# Mutating a minibinder against a CheW-like domain

The target was a CheW-like domain-containing protein from Gammaproteobacteria, and the binder was a 65-residue miniprotein with three helices. All structures and binding outcomes here were computed predictions, not laboratory measurements.

Target sequence: MSKVPSEIRGVLLPLQTGQLLLPNATVTEVVGYTPPESRNEDAPAWLLGTFSWRQQGVPLVSFETIAGSAIEPPEHRARIAICNTLNGNPDRPYIGILLKAIPHLVRVTRDTVAPIEQDEDAGSMVVEEVMISGQKAWIPDLDALDMALGDVLE

Starting binder sequence: PLYLFSEEDLEAFGYPFLKTFQRLIDQGLIDEENIKEYIAPFRVNFNDLDEEDKEEFLREYEENF

The two are predicted to dock like this:
């Protein structure tokens, strides 16, 4: 019946105010942060700009700013996670998420993960809050994020 | 809807995590028949990491992969 293996390889994406949990293969590459090449001053604060990655324009977002958190300027350890949107949108096959540091690898099993009551202030991009190996994480809604980008970028 | 997973899977892992996992399978980014041959973690340029970050990353890689 179930096709879920006993263990899923996951990744924790550290933010300044929390962390995200995704299956590892969602993230294609992690690169060092540099300020984005372009930024529309009229864009929402959570859209930090657009940068070039493998000859593609990729939007750079601050996930926690969407949820209402302010962030400090990125420091030298900051990274960008290049995430596959997985929704078949040819206009945005990838989205960059600003990270505080390099991601952590984790094993996601029935024994290491558990849902917790969701924070009502988590915003529309958070789908679920979980405990993973004793740590809180959010599971982001990449479809909602892509839709929000579409509303801004046309 | 999630067609690959049982009710017990949904209770343990949660719908949004399994939604992403199902999409990875559907798009051929994970081989559902041979998960352990699954690709290495994301690409990272080790020249961009200090020694502490390299050591932590490699330890986590060996423990999880």
């Amino acid at each position: 019946m179930s096709k879920v293996p006993s263990e899923i390889r996951g990744v924790l994406l550290p933010l300044q105010t929390g962390q995200l949990l995704l299956p590892n293969a969602t993230v294609t590459e992690v690169v060092g942060y540099t300020p984005p090449e372009s930024r529309n001053e009229d864009a929402p604060a959570w859209l930090l700009g657009t940068f070039s990655w493998r000859q593609q324009g990729v939007p750079l977002v601050s996930f926690e700013t969407i949820a209402g958190s302010a962030i400090e300027p990125p420091e030298h350890r900051a990274r960008i996670a290049i995430c596959n949107t997985l929704n078949g949108n040819p206009d945005r096959p990838y989205i960059g998420i600003l990270l505080k540091a390099i991601p952590h690898l984790v094993r996601v099993t029935r024994d290491t993960v558990a849902p917790i009551e969701q924070d009502e202030d988590a915003g529309s991009m958070v789908v679920e809050e979980v405990m993973i190996s004793g740590q809180k994480a959010w599971i982001p809604d990449l479809d909602a994020l892509d839709m929000a980008l579409g509303d801004v970028l046309e | 809807p999630l067609y690959l997973f049982s009710e017990e899977d949904l209770e343990a892992f949660g719908y949004p995590f399994l939604k992403t996992f199902q999409r990875l399978i559907d798009q051929g980014l994970i081989d559902e028949e041979n998960i352990k041959e699954y690709i290495a973690p994301f690409r990272v340029n080790f020249n961009d990491l200090d020694e502490e970050d390299k050591e932590e990353f490699l330890r986590e890689y060996e423990e999880n992969f």

The starting design lay across two neighbouring surfaces. On one, binder F13 in helix 1 and F17, F21 and L24 in helix 2 covered a largely nonpolar patch including target I8, P23 and V108, while binder D9 paired with target R110. On the other, binder helix 3 rested against target I102, H104 and L105. In the long loop between helices 2 and 3, binder R43 formed backbone hydrogen bonds with the target strand carrying T28 and V30.

Each variant was made from, and compared with, the parent sequence, meaning the best design so far. Its mutations, always in the binder, were kept only if it ranked higher.

1. E60→D left the ranking about the same. In helix 3, the glutamate had hydrogen-bonded to target H104 and to the backbone of target L105. The shorter aspartate kept the first bond and lay against L105 without the second, suggesting that the longer reach was dispensable.

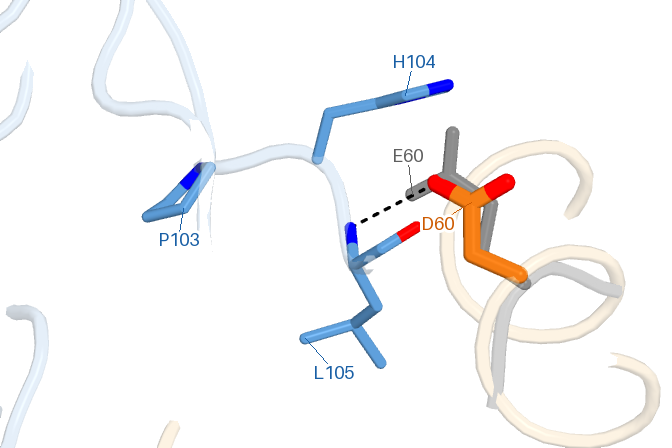
E60→D beside target P103, H104 and L105, with the old side chain in gray, the new one in orange and target residues in blue. The close-ups each come from a single predicted structure, whose polar contacts are dashed; the discussion ignores those that don't recur across predictions.

2. D9→N + D53→T + F57→L was predicted to bind worse. The two aspartates had formed salt bridges with target R110 and R77, respectively, and the phenylalanine had covered target I102 and L105. The variant could not be placed reliably, so lost charge pairing and reduced nonpolar bulk were only possible explanations.

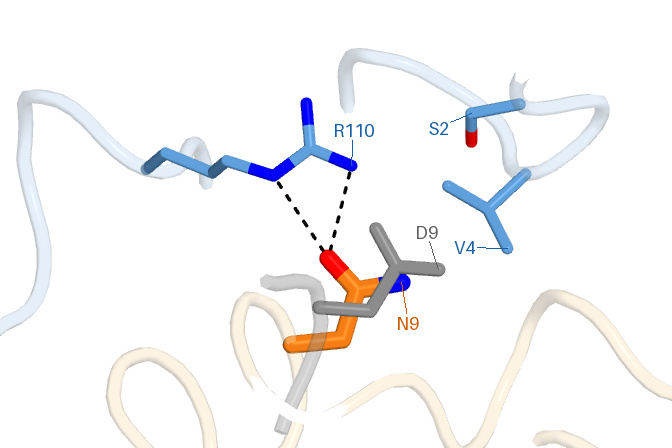
The D9→N site with target S2, V4 and R110.

3. F42→P ranked higher and became the parent sequence. In the long loop, proline retained contact with target V11 and V27 but gave up target V30, P103 and L105. Its neighbours filled in: binder V44 met target V30 and P103, and binder N45 made a backbone hydrogen bond with that same V30. Proline restricts the backbone and may have settled the loop along the target strand.

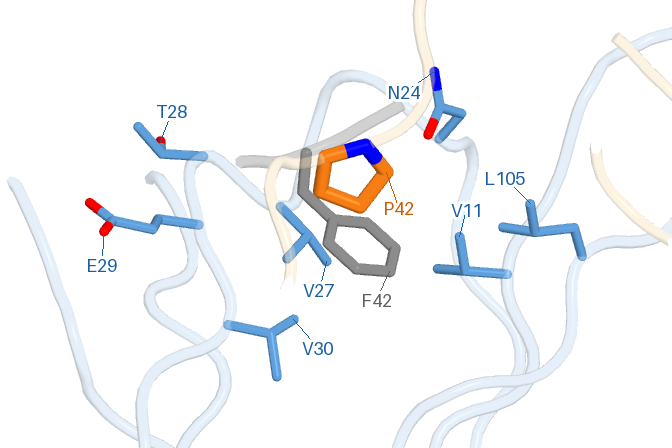
F42→P among target V11, V27, V30 and L105.

4. F13→Y + P16→G + Q27→R brought a predicted gain, and all three were carried forward. The tyrosine stayed against target V108, T109 and R110 and added a hydrogen bond to the backbone of target S6. Early in helix 2, the proline's packing gave way to backbone hydrogen bonds from binder G16 and Y15 to target E128; glycine has the amide hydrogen that proline lacks. The arginine bonded to the backbone of target T85, where glutamine had used target L86. Together these changes apparently outweighed a lost salt bridge between binder K19 and target D143.

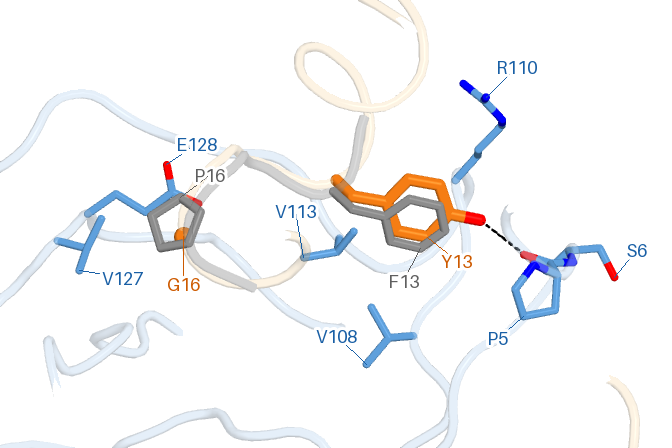
F13→Y and P16→G with target S6, V108, R110, V113 and E128.

5. E8→Y + F21→D + P41→E ranked far lower. In the parent sequence, binder F21 had nestled against target P5, I8 and P23, binder P41 had met target L105, and binder E8 had only grazed the target. No dependable model of the new complex emerged. Putting a charge on the nonpolar patch at position 21 was a plausible cause, though it was not tested alone.

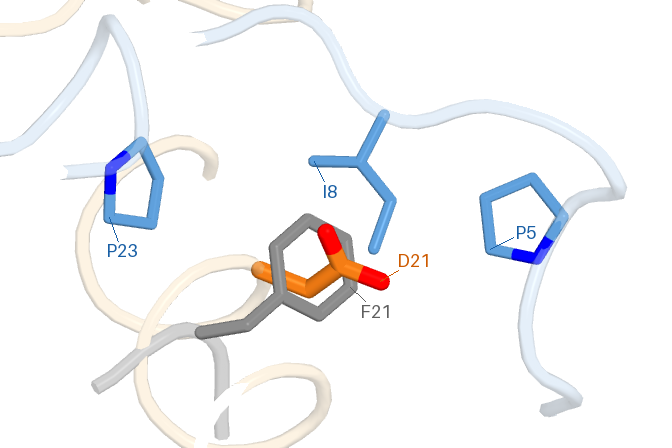
F21→D overlaid on the earlier design's pose, near target P5, I8 and P23.

6. E8→D was predicted to be tolerated, with no clear advantage. Both acids sat at the fringe of target R110, so shortening this helix 1 side chain changed little locally. A salt bridge appeared between binder D50 and target R77 without lifting the rank.

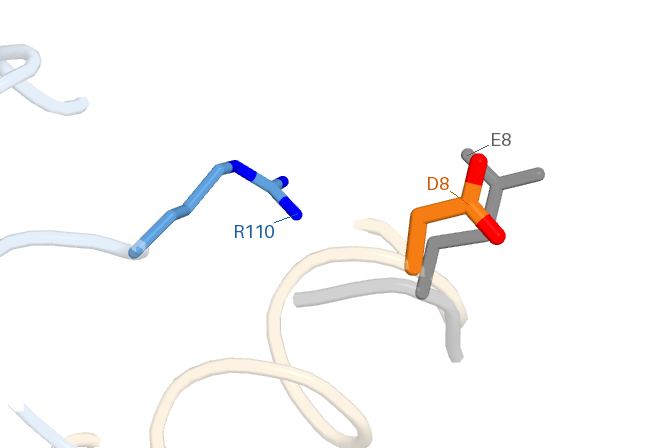
E8→D next to target R110.

7. F5→W + E8→W + D9→S was predicted to destabilize the complex. Binder W8 spread over target V108, T109 and R110, but position 5 let go of target V4 and position 9 lost its salt bridge with target R110. Binder Y13 also lost its hydrogen bond to target S6. The added aromatic surface seemingly could not repay the displaced contacts.

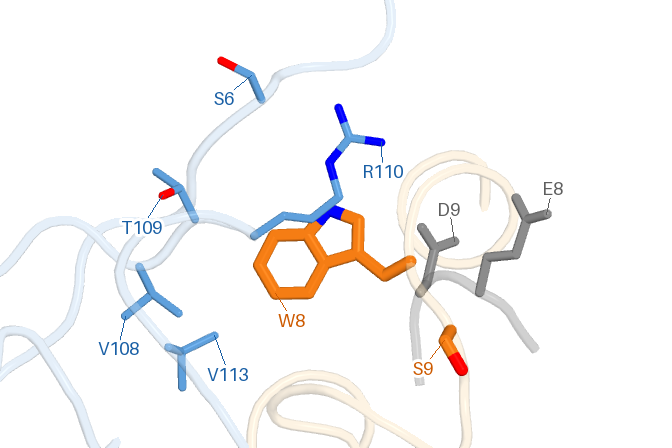
E8→W and D9→S near target V108, T109 and R110, with the old binder overlaid on the new pose.

8. A12→I + L24→P + E60→M produced a large predicted loss. The binder shifted on the target, and position 12 came away from target R110. Proline at 24 kept target A25 and L86 but lost target P23 and T26, while methionine at 60 made none of the glutamate's hydrogen bonds. A proline within helix 2 may have distorted it, although the three effects could not be separated.

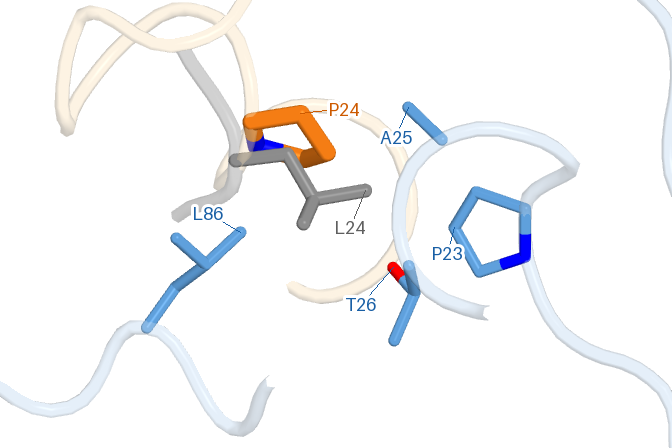
L24→P facing target P23, A25, T26 and L86.

9. F17→Y + D53→E + F65→Y was predicted to bind better and became the new parent sequence. Binder Y17 kept the ring's seat among target I8, L21, L22, P23, V108 and I139, and added hydrogen bonds to the backbone of target I8 and R9. The longer acid at 53 paired with target R79 as well as R77. At the binder's C-terminus, where F65 had by then no stable contact, tyrosine lay against target R9 and L105 and hydrogen-bonded to target N24. Each mutation added a polar interaction, so none could take sole credit.

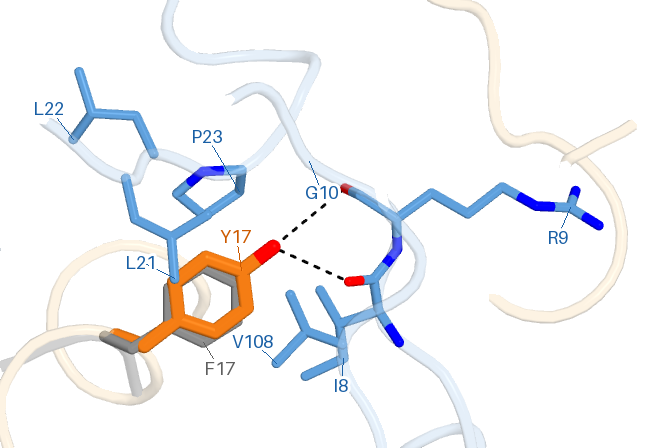
F17→Y surrounded by target I8, R9, L21, L22, P23 and V108.

10. D9→K ranked lower. The lysine touched target V4, but the salt bridge with target R110 was gone, and a positive side chain now stood near a positive one. As a single mutation, it gave more direct evidence that an acid suited this position.

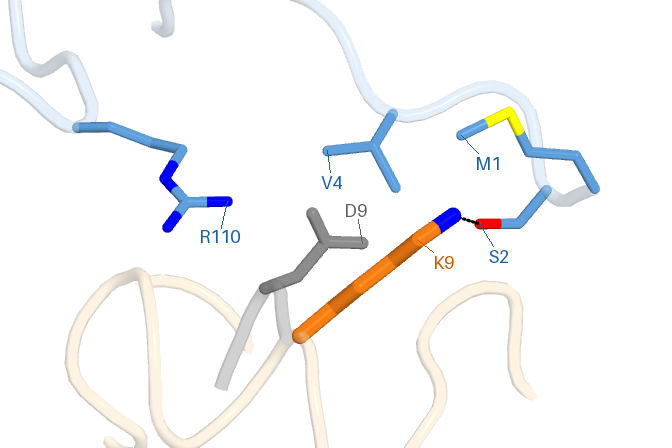
D9→K with target S2, V4 and R110.

11. E32→D + I39→R + Y61→R was predicted to be damaging. Binder R39 gained a hydrogen bond from its backbone to target N24, and binder R61 still lay on target L105. However, position 32 drifted from target K3, and binder I35 and K36 lost contacts with target K3 and P5. Arginine may have been a poorer cover for leucine than an aromatic ring, but the contacts did not establish a cause.

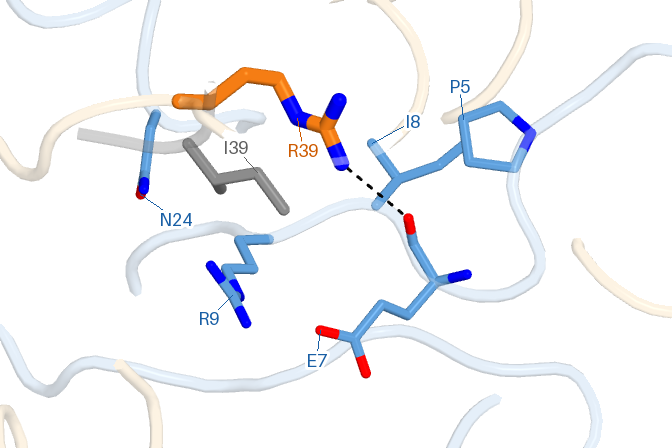
I39→R near target P5, I8, R9 and N24.

12. L18→A + F21→H + D50→A came out as a predicted loss. The smaller, more polar histidine held on to target I8 but not to target P5 or P23. Alanine at 50 removed a salt bridge with target R77, and alanine at 18 gave up a marginal contact with target I8. Thinner nonpolar coverage and lost charge pairing could both have contributed.

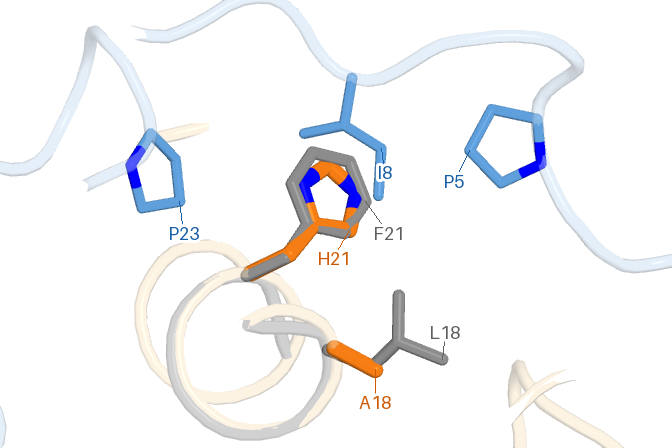
F21→H and L18→A beside target P5, I8 and P23.

13. T20→I + V44→I + E60→D ranked about level with the parent sequence and was not kept. Isoleucine at 20 met target P23 and L86 just as threonine had, and aspartate at 60 reproduced the glutamate's contacts. Binder I44 gained packing against target V30 and I102 while binder F57 lost its hold on the latter, perhaps an even trade.

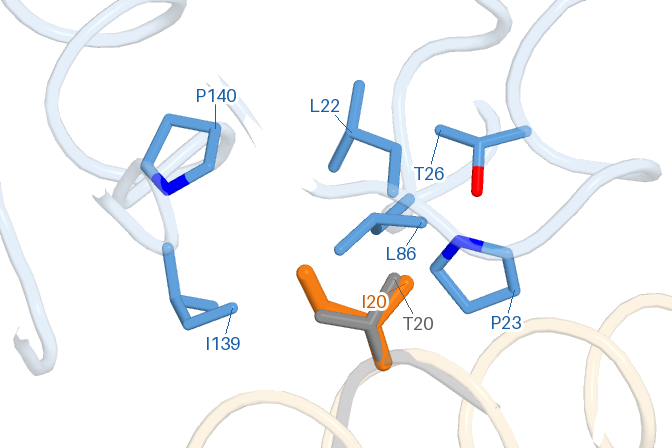
T20→I among target P23, T26, L86 and I139.

14. I35→V + P41→N + D48→V was predicted to bind far worse. All three lay in the long loop. Binder V35 no longer reached target K3, binder N41 remained peripheral, and binder V48 touched target V30 in place of a backbone hydrogen bond to target R79. Binder P42 also came off target V11 and V27, suggesting that the loop as a whole had been unseated despite new contacts from binder Y38.

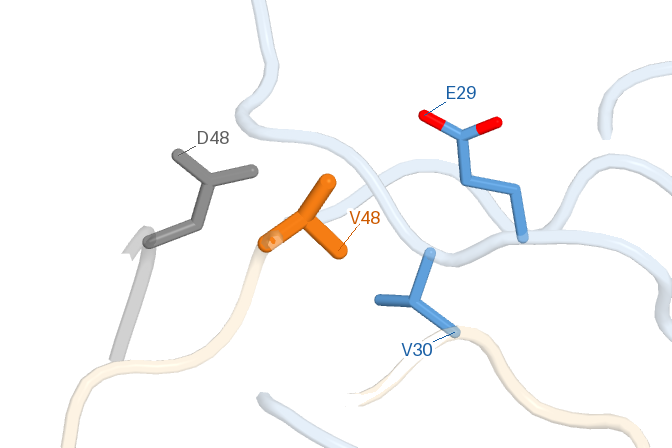
D48→V near target E29 and V30, with the old binder overlaid on the new pose.

15. I30→L lowered the ranking. Either isomer rested on target A25, and the only contact lost was between binder K36 and target P5. The different branching might have altered the loop's own packing, but the interface offered no clear explanation.

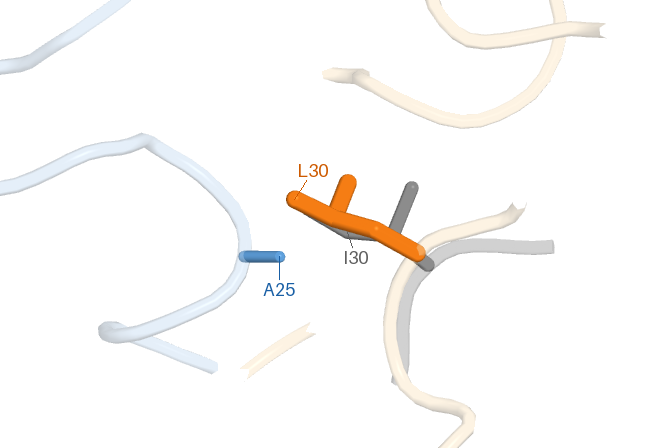
I30→L against target A25.

16. E32→L made no appreciable difference to predicted binding. The glutamate had only brushed target K3, and leucine found no lasting partner. Binder I35 and K36 lost contacts with target K3 and P5 at no evident cost, which argued against blaming those same losses for the outcomes of variants 11 and 15.

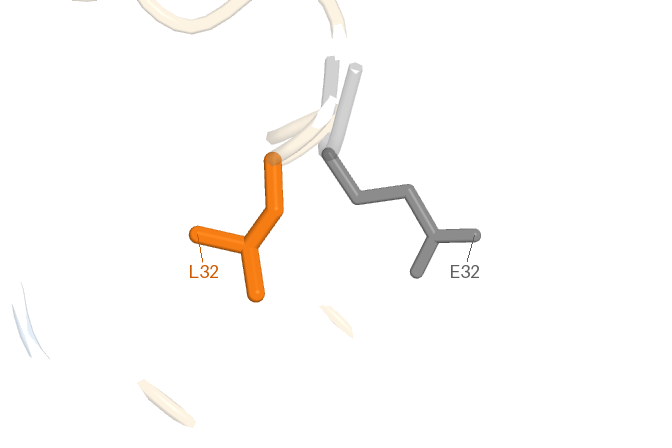
E32→L, with no target residue near enough to be shown.

17. L4→P + F5→M + L24→I was predicted to weaken binding. Positions 4 and 5 both left target V4, although binder Y3 picked up contacts with target K3. In helix 2, isoleucine kept target A25, T26 and L86 but missed target P23, as proline had in variant 8. Leucine's shape may have fitted better there, though the rearranged N-terminus could also have mattered.

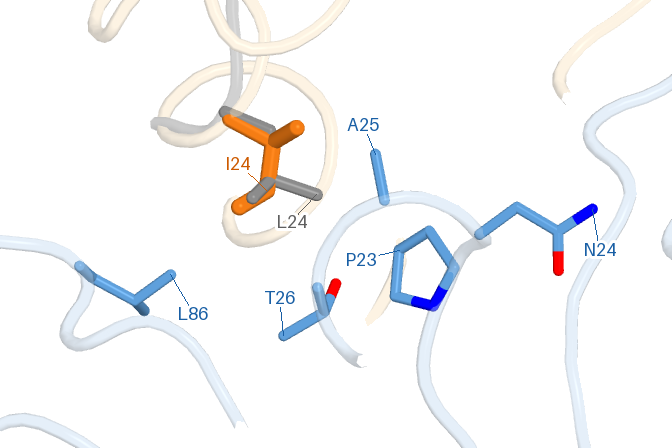
L24→I with target P23, A25, T26 and L86.

18. G14→P + E32→K + Y65→L ranked below the parent sequence. The proline gained packing against target V113, E128 and V130, while neighbouring binder Y13 lost target V113, and the lysine had no consistent partner. Leucine at 65 gave up the hydrogen bond to target N24 and the ring's close fit against target R9 and L105. A looser C-terminus was one likely contributor.

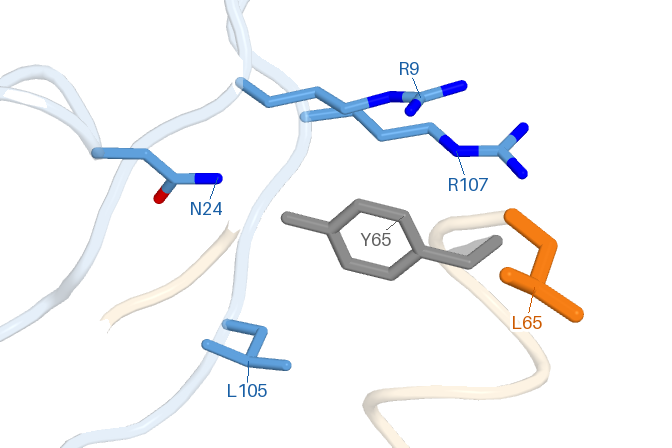
Y65→L near target R9, N24, L105 and R107.

19. D9→Q + Y17→W + Y61→V was predicted to destabilize the complex severely. Tryptophan occupied the tyrosine's site but lost target I139 and the hydrogen bonds to the backbone of target I8 and R9. Glutamine could not sustain the salt bridge with target R110, whereas valine still touched target L105. Binder R43 also lost its backbone bond to target T28, so several missing polar interactions may have added up.

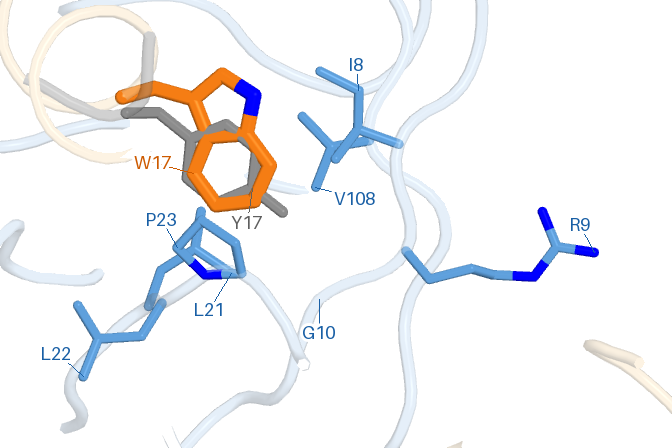
Y17→W among target I8, R9, L21, L22, P23 and V108.

The best design overall was variant 9, which ranked far higher than the start and had a confidently predicted interface. It carried F13→Y + P16→G + F17→Y + Q27→R + F42→P + D53→E + F65→Y.

Final binder sequence: PLYLFSEEDLEAYGYGYLKTFQRLIDRGLIDEENIKEYIAPPRVNFNDLDEEEKEEFLREYEENY

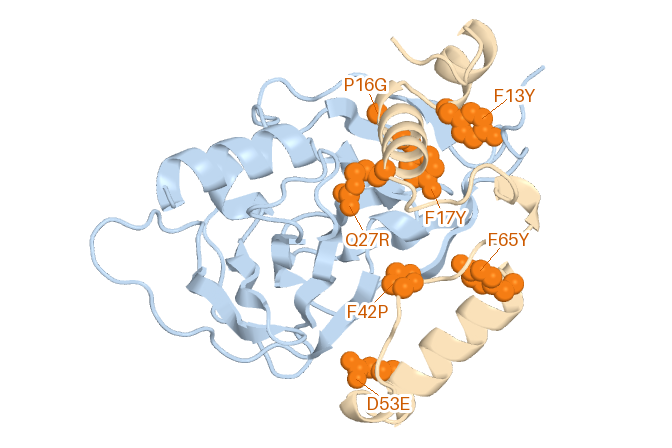
The whole final complex, with the target in pale blue, the binder in pale orange and side chains that differ from the start as orange spheres.

Against this target, the predictions favored nonpolar coverage edged with hydrogen bonds. Binder positions 13, 17, 21 and 24 carried the interface around target I8, P23 and V108, with tyrosines at 13 and 17 reaching the target backbone, phenylalanine at 21 and leucine at 24. Aromatic residues at binder 57, 61 and 65 covered target L105, and tyrosine at 65 also bonded to target N24. Acids at binder 9 and 53 matched target R110, R77 and R79, while glycine at 16 and arginine at 27 secured the ends of helix 2. In the long loop, proline at 42 and isoleucine at 30 were preferred. Only the preferences at 9, 30 and 42 rested on single mutations; the others were inferred from combinations.

The predictions tolerated either acid at binder 8 and 60, leucine at 32, and isoleucines at 20 and 44. They disfavored removing the acid at 9, and went against combinations that put a polar residue at 21, proline at 24 or tryptophan at 17, or that pulled the long loop away from target V11 and V27.